A nanobody and a carrier domain, swap by swap

Our starting design is a nanobody of 126 residues, which rests its CDR3 loop and part of its framework against a largely helical patch on the target, a carrier domain-containing protein from Nitrobacteraceae. Structures and outcomes alike are computed, so each verdict describes a predicted interface that no experiment has tested.

Starting design: EVQLVESGGGLVQPGGSLRLSCAASGRTLSDFDTAWYRQAPGKGRELVAGIDTGGSTKYADSVKGRFTISRDNAKNTLYLQMNSLRPEDTAVYYCAASRPLADDSGRGGLAPYVYWGQGTLVTVSS

Target: MQGTDATVQNKILALVESILAQNAMPGGVKPDTRLADAGLTSMEMVNLMLGVEALFDMTLPQSDITPENFMSVETIERLVLSRLQKQAA

Predicted complex (target, then binder):
């Protein structure tokens, strides 16, 4: 386990890249890339949310499902880390 | 607000076929990006097939060529025709409707807001 949780970010990046590839969209997103600018639509965002839940074995409450939290890989990473820390507490 | 009710699930042998239905009320399904998702025991919910407001379809690689999504606007119903079923298709199948967000393209993030049905169980077993 890395001390900075870069593994969490990389898993989310890989998930986003997989969704983009399945939809024949250009890859190469960065952690701060706005996902709407990468071409993700409402259905791709649902797939991303479900993928995050599966990757990290969690169920995100509806209150976490906000444009701010799902803006980029970086914001999703922050949400995931917050939830993992809340579960440990 | 839209309500979604799935039906058509059941027990079927490998190689068999089923047609799932998702009846909608309250709103017209053609106003939504609609999809079928499935959840196998102990796994997350995954996309099976989708059809957007413009009628464009997409499929998970694992079902491509075997499953067909369609929408009947007159009946306000979404369908999933499942052919050549395999044991790994065993899951609870969920109908989903995702409201296209107000014009936010290029300005901010999208919230993955979705309406779900209650699910219908499909079991593929010899």
């Amino acid at each position: 386990m890395q001390g900075t949780d870069a593994t969490v970010q990389n898993k989310i990046l890989a998930l986003v890249e997989s969704i983009l590839a399945q939809n024949a969209m250009p890859g190469g997103v960065k952690p701060d890339t706005r996902l709407a600018d990468a071409g993700l639509t409402s259905m791709e965002m649902v797939n991303l949310m479900l993928g995050v839940e599966a990757l990290f074995d969690m169920t995100l409450p509806q209150s976490d499902i906000t444009p701010e939290n799902f803006m980029s890989v970086e914001t999703i990473e922050r949400l995931v880390l917050s939830r993992l820390q809340k579960q440990a507490a | 607000e839209v309500q979604l009710v799935e039906s058509g699930g059941g027990l079927v042998q490998p190689g068999g076929s089923l047609r799932l239905s998702c009846a909608a009320s309250g709103r017209t399904l053609s106003d939504f990006d609609t999809a079928w998702y499935r959840q196998a025991p102990g796994k997350g919910r995954e996309l099976v097939a989708g059809i957007d407001t413009g009628g464009s379809t997409k499929y998970a690689d694992s079902v491509k060529g075997r499953f067909t999504i369609s929408r009947d606007n007159a009946k306000n119903t979404l369908y999933l025709q499942m052919n050549s079923l395999r044991p790994e298709d065993t899951a609870v199948y969920y109908c989903a409707a995702s409201r296209p967000l107000a014009d936010d393209s290029g300005r901010g993030g999208l919230a993955p807001y979705v309406y779900w049905g209650q699910g219908t169980l499909v079991t593929v077993s010899s």

Residues are numbered straight along each chain, without an antibody scheme. In the binder's CDR3, P112 nestles among target M45, V46, M49, I65 and F70, A111 lies against target T66 and P67, and L110 meets target T41 and M45. Framework residues Y37, R45 and W116 cover target L50, with Y37 and W116 also reaching target V46.

Polar contacts complete the site. Binder D33 and S98 hydrogen bond to target S42, and binder Y37 to target N47. Binder K58 makes a hydrogen bond to target N23 and a salt bridge with target E44. Every swap is made in the binder, and each mutant is built from and compared with the best design so far, the incumbent.

What is the effect on binding of S to R at position 98 together with G to Y at position 106?

Prediction: Strongly negative. Binder S98 has a hydrogen bond to target S42, while G106 has no lasting contact. The mutant cannot be placed on the target reliably, so its contacts are unknown. A long, charged arginine may fit poorly where serine sits, but the loss of a flexible loop glycine could also be responsible.

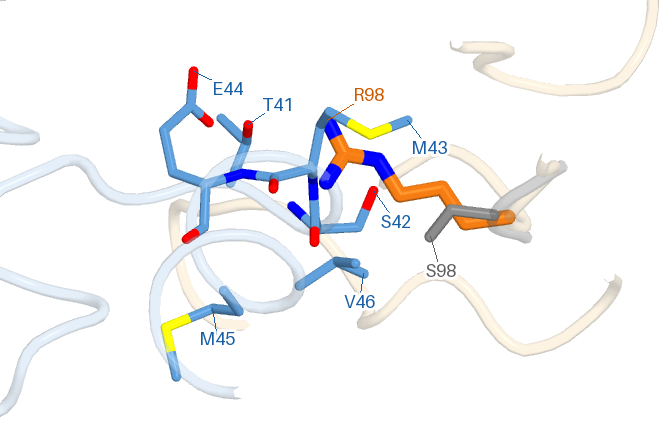
S to R at position 98, laid onto the earlier design's pose near target S42, M43 and V46, with the old side chain gray, the new one orange and target residues blue. These views use one predicted model apiece and draw its polar contacts as dashes; only those that persist from model to model count as bonds in the text.

Should R to S at position 107 be considered a downgrade from the incumbent?

Prediction: No, essentially a lateral move. The arginine makes a backbone hydrogen bond to target R34, whereas serine only grazes target R34 and D37. That bond appears dispensable, and the starting design stays.

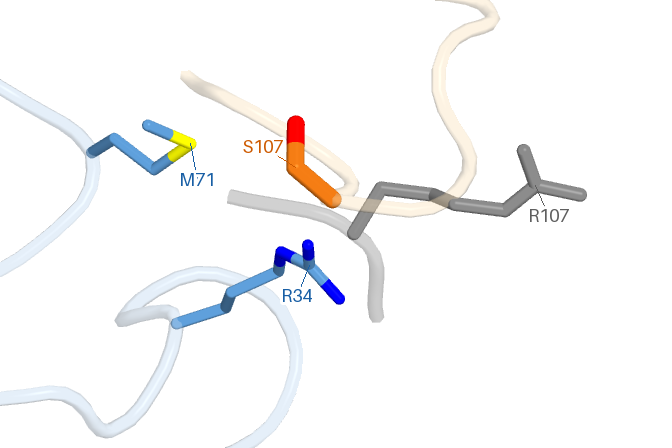
R to S at position 107 beside target R34 and M71, with the old binder laid onto the new pose.

Are T to N at position 34 and P to V at position 112 tolerated without loss of affinity?

Prediction: Yes, with modelled affinity about unchanged. Binder position 34 brushes target M43 either way. Valine at 112 keeps target M45 and V46 and gives up M49, I65 and F70, but gains target S42 and a backbone hydrogen bond to Q62. Binder D33 also meets target M43. Gains and losses may cancel, and neither swap is kept.

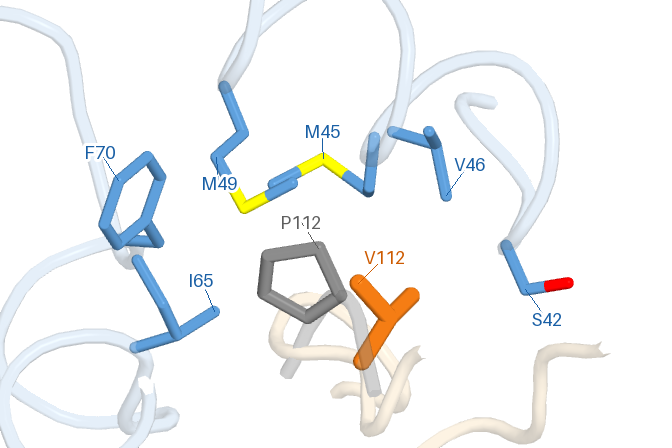
P to V at position 112 among target S42, M45, V46, M49, I65 and F70.

Is P to I at position 112, with Y to L at position 113, harmful or helpful to the complex?

Prediction: Neither; roughly neutral. Isoleucine makes the same trade as valine, including the backbone bond to target Q62. Unlike proline, both have a backbone NH to donate, which may offset the lost packing. Binder position 113 only skims target Q62 before and after. The incumbent stands.

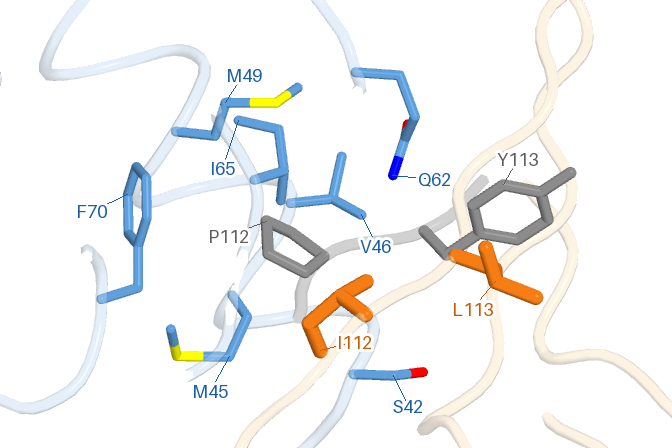
P to I at position 112 and Y to L at position 113, with target M45, V46, M49 and Q62.

Following R to T at position 99, how does the binder compare with the incumbent?

Prediction: It is expected to bind comparably. The arginine's faint contact with target S42 disappears, while binder P100 settles against that serine and binder A111 reaches target I65. Position 99 seems to contribute little directly, and the swap is left behind.

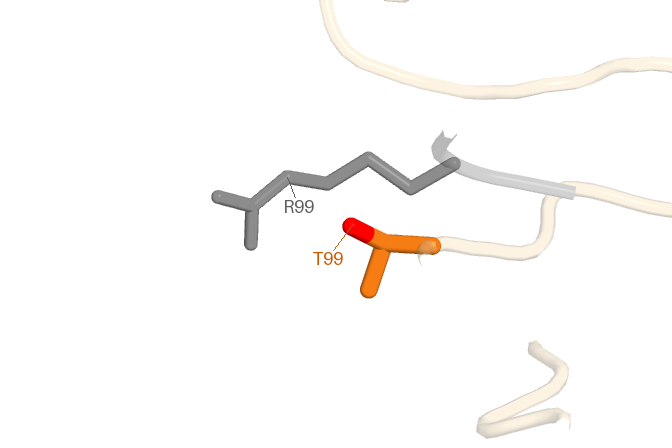
R to T at position 99, with no target residue near enough to be drawn.

What is the effect of T to I at position 34 with G to K at position 108?

Prediction: Neutral. Isoleucine, like threonine, hardly reaches target M43. The glycine lightly touches target R34 and A36, and the lysine finds no steady partner. Neither larger side chain adds a real contact, which may be why the incumbent holds.

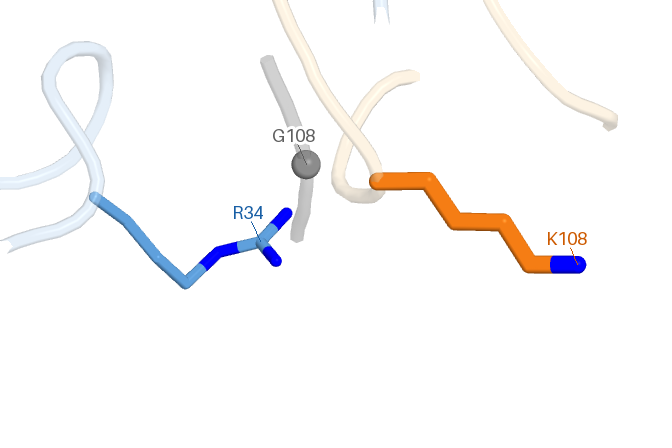
G to K at position 108 near target R34.

Is the mutant with S to I at position 98 and Y to R at position 113 a downgrade?

Prediction: No, an upgrade, and both swaps carry forward. Position 98 exchanges its hydrogen bond to target S42 for packing against S42, M43 and V46. Position 113 still only grazes target Q62, and binder P112 loses target M49. A branched hydrocarbon beside methionine and valine is the likelier source of the gain, though the paired swaps cannot be separated.

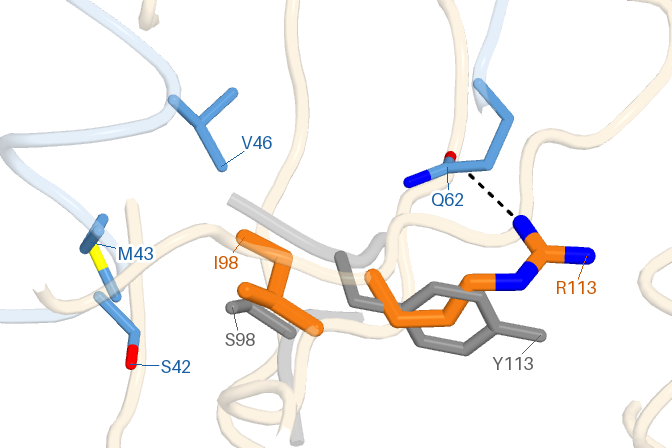
S to I at position 98 and Y to R at position 113, with target S42, M43, V46 and Q62.

Is R to E at position 107 tolerated without loss of affinity?

Prediction: Yes, computed affinity is much the same. In this incumbent the arginine only brushes target R34, and the glutamate just reaches target P67. Binder K58 also slips away from target M43. Reversing the charge matters little, probably because neither side chain is closely engaged, and the arginine stays.

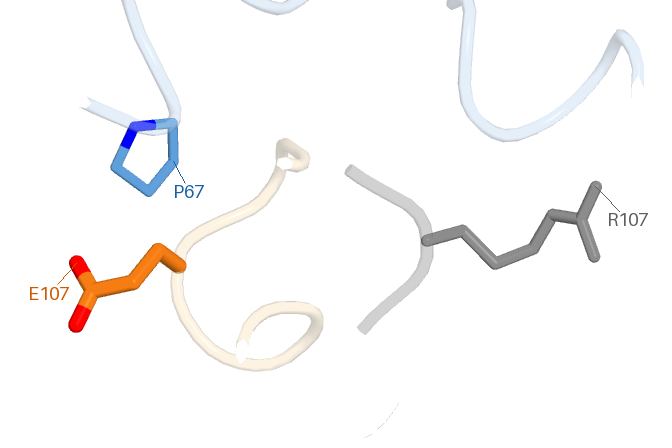
R to E at position 107 near target P67, with the old binder laid onto the new pose.

Are P to N at position 100 and L to V at position 110 harmful or helpful?

Prediction: Helpful, and this mutant becomes the incumbent. Asparagine sits against target S42, which proline scarcely reaches. At 110, leucine's contact with target T41 gives way to valine's with target A36. The loop may seat better without the rigid proline, with the shorter valine, or through both changes.

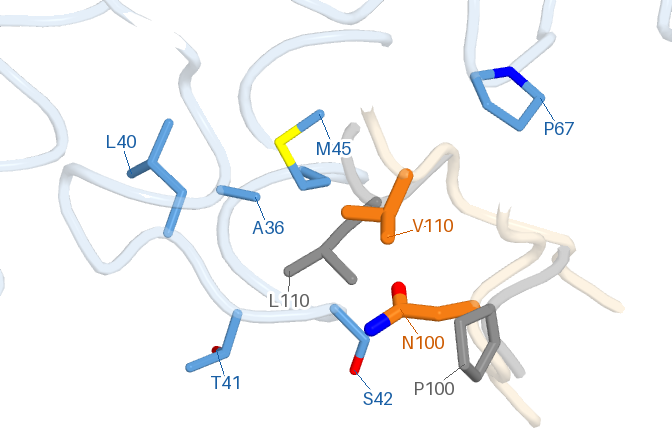
P to N at position 100 and L to V at position 110, with target A36, T41, S42 and M45.

After G to E at position 109 and A to F at position 111, how does the binder compare?

Prediction: It is expected to bind worse. Glutamate replaces glycine's light contact with target P67 and M71 by a salt bridge to target R34. Phenylalanine meets the same target I65, T66 and P67 as alanine. Elsewhere, binder L47 gains target N47, and binder V110 and P112 gain target S42. However, binder D33 loses its hydrogen bond to that serine, and binder L101 and P112 lose target P67 and I65, respectively. Added bulk may shift the loop at a cost the salt bridge cannot repay.

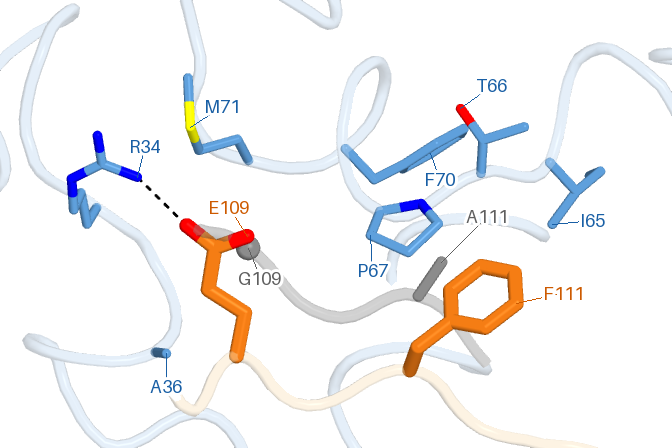
G to E at position 109 and A to F at position 111, with target R34, I65, T66 and P67.

What effect does N to S at position 100 with G to Q at position 109 have on binding?

Prediction: Negative. The shorter serine keeps only a trace of asparagine's contact with target S42. Glutamine loses glycine's slight touch on target P67 and M71 and finds nothing stable instead. Lost reach at 100 and lost flexibility at 109 are both plausible causes, and both swaps are dropped.

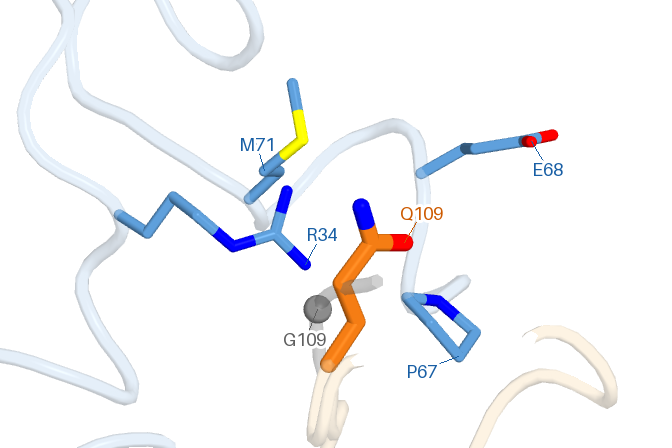
G to Q at position 109 near target R34, P67, E68 and M71.

Should we count N to L at position 100 as a downgrade?

Prediction: No, an upgrade, giving a new incumbent. Leucine keeps the contact with target S42 and extends to target M45, while binder D33 also closes against the serine. Because this swap comes alone, it earns the credit. A nonpolar side chain probably suits the methionine surface better than an amide, which gives up favorable bonds to water when buried.

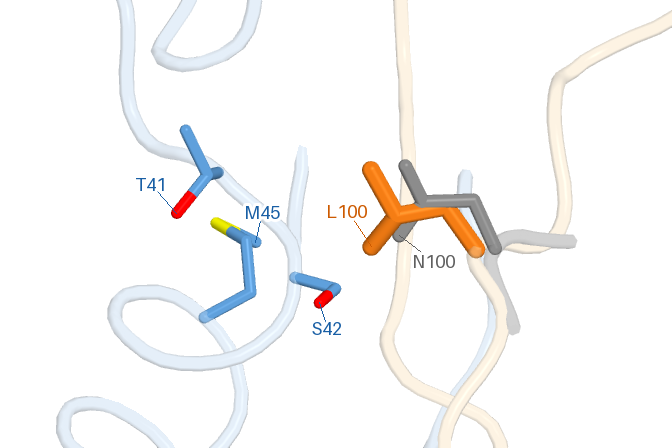
N to L at position 100 beside target T41, S42 and M45.

Can the binder take R to L at position 107 and P to V at position 112 without losing affinity?

Prediction: No, modelled affinity falls. Leucine preserves arginine's backbone bond to target R34 and its contact with target M71. Valine holds target M45 and adds S42, but loses proline's contacts with V46, M49 and I65, and binder L100 lets go of target M45. In the earlier, neutral mutant, valine keeps target V46 and gains a backbone bond to Q62. Here it does neither, which may explain the difference.

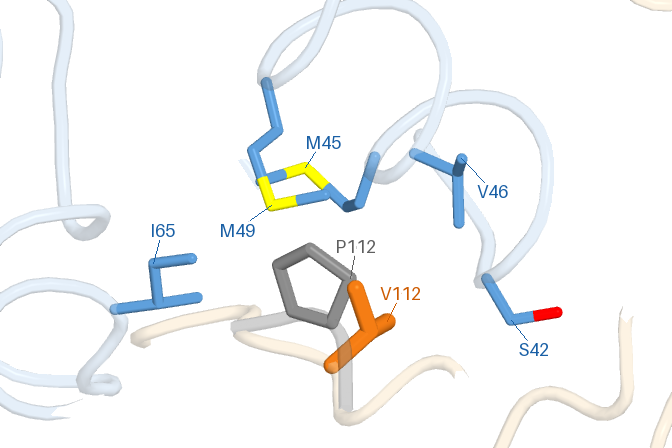
P to V at position 112 among target S42, M45, V46, M49 and I65.

Does G to Y at position 109 with V to Y at position 114 harm or help the complex?

Prediction: It harms it. Tyrosine at 109 leans on target P67, E68 and M71, where glycine makes little contact. At 114, tyrosine keeps valine's target V46 and adds M49, Q62 and I65, with a backbone hydrogen bond to Q62. Only binder P112's contact with target M49 is lost, so the contacts do not readily explain the decline.

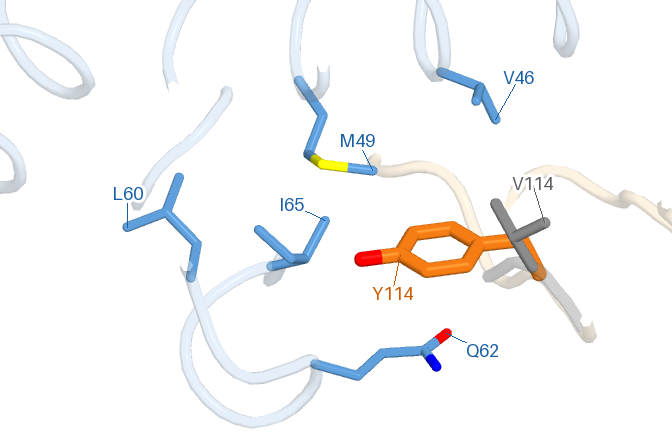
V to Y at position 114 with target V46, M49, L60, Q62 and I65.

Following K to L at position 58 and G to F at position 109, how does the binder compare with the incumbent?

Prediction: Its computed binding is worse. Leucine retains lysine's contact with target M43 but cannot make the hydrogen bond to target N23 or the salt bridge with E44. Phenylalanine merely skims target A36 and P67. The lost polar contacts are a natural suspect, but the other mutants replacing binder G109 also decline, so the blame remains unsettled.

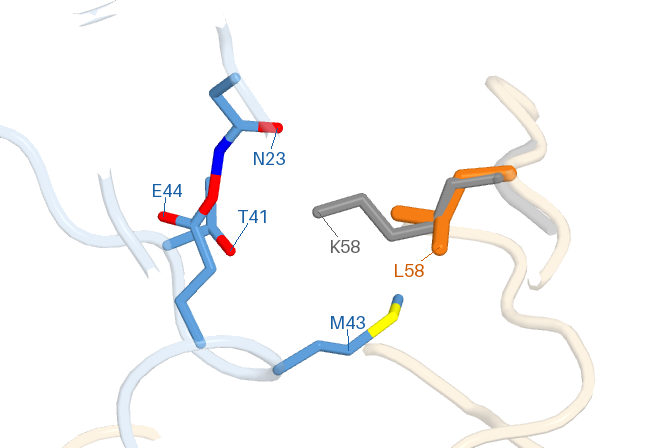
K to L at position 58 beside target N23, T41, M43 and E44.

What is the effect of A to W at position 111 on binding?

Prediction: Strongly negative. Alanine fits against the target loop at I65, T66 and P67. The far larger tryptophan loses T66, while binder L101 comes off target P67 and binder P112 off target M49. As with phenylalanine here, a large ring seems to pry its neighbors away, and this time the swap is isolated.

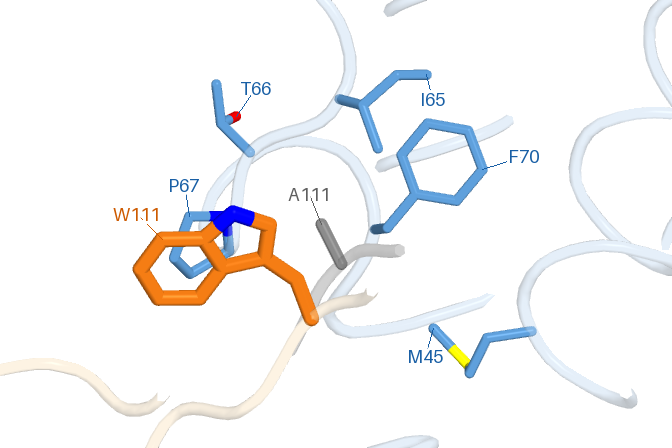
A to W at position 111 with target M45, I65, T66, P67 and F70.

Would R to D at position 107 be a downgrade from the incumbent?

Prediction: No, a sideways step. Aspartate loses arginine's contact with target M71 but keeps the backbone hydrogen bond to target R34, which apparently needs no particular side chain. The incumbent remains.

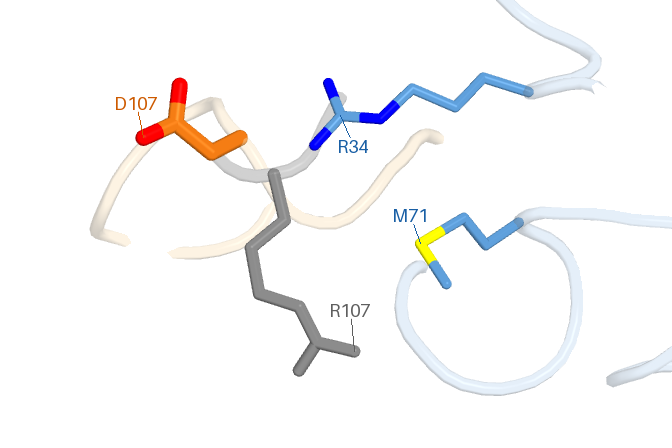
R to D at position 107 beside target R34 and M71.

Are D to E at position 103 and R to A at position 107 tolerated without loss of affinity?

Prediction: Yes, expected affinity holds about level. Where aspartate grazes target P67, the longer glutamate rests against P67 and E68, though repulsion between the two glutamates may offset this. Alanine at 107 only brushes target R34 and M71, and binder G108 takes over the backbone bond to R34. Neither swap is adopted.

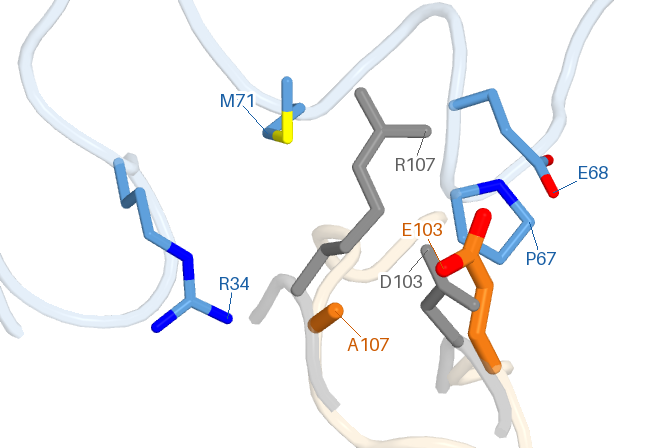
D to E at position 103 and R to A at position 107, with target R34, P67, E68 and M71.

The best design overall thus differs from the start by S to I at position 98, P to L at position 100 (by way of N), L to V at position 110 and Y to R at position 113. It ranks far above the starting design, and its interface is predicted with confidence.

Final design: EVQLVESGGGLVQPGGSLRLSCAASGRTLSDFDTAWYRQAPGKGRELVAGIDTGGSTKYADSVKGRFTISRDNAKNTLYLQMNSLRPEDTAVYYCAAIRLLADDSGRGGVAPRVYWGQGTLVTVSS

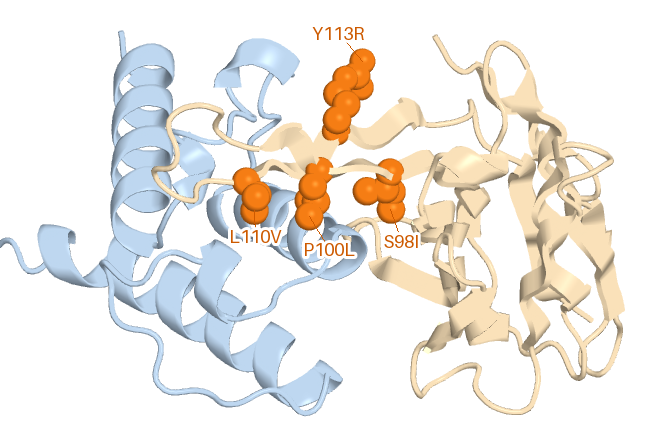
The whole final complex, with the target pale blue, the binder pale orange and the side chains that differ from the start as orange spheres.

What, then, does this target want from a binder? The predictions favor medium-sized nonpolar side chains along the target helix from S42 to L50. Binder I98 covers target S42, M43 and V46, binder L100 and V110 meet target M45, and binder Y37, R45, V114 and W116 together cover target V46 and L50. Proline is the safest choice at 112, where valine's acceptability seems to depend on its surroundings. The favored design also keeps its polar pairings: binder D33 with target S42, Y37 with target N47, and K58 with target N23 and E44.

Near target P67, the predictions favor staying small, with alanine at 111 and probably glycine at 109, although that glycine is never swapped alone. Binder position 107 accepts varied sizes and charges without benefit. The clearest thing to avoid is a large aromatic ring at 111. Paired swaps also caution against removing K58, placing tyrosine at 114, or combining arginine at 98 with tyrosine at 106. Extra contacts alone do not assure a better predicted interface.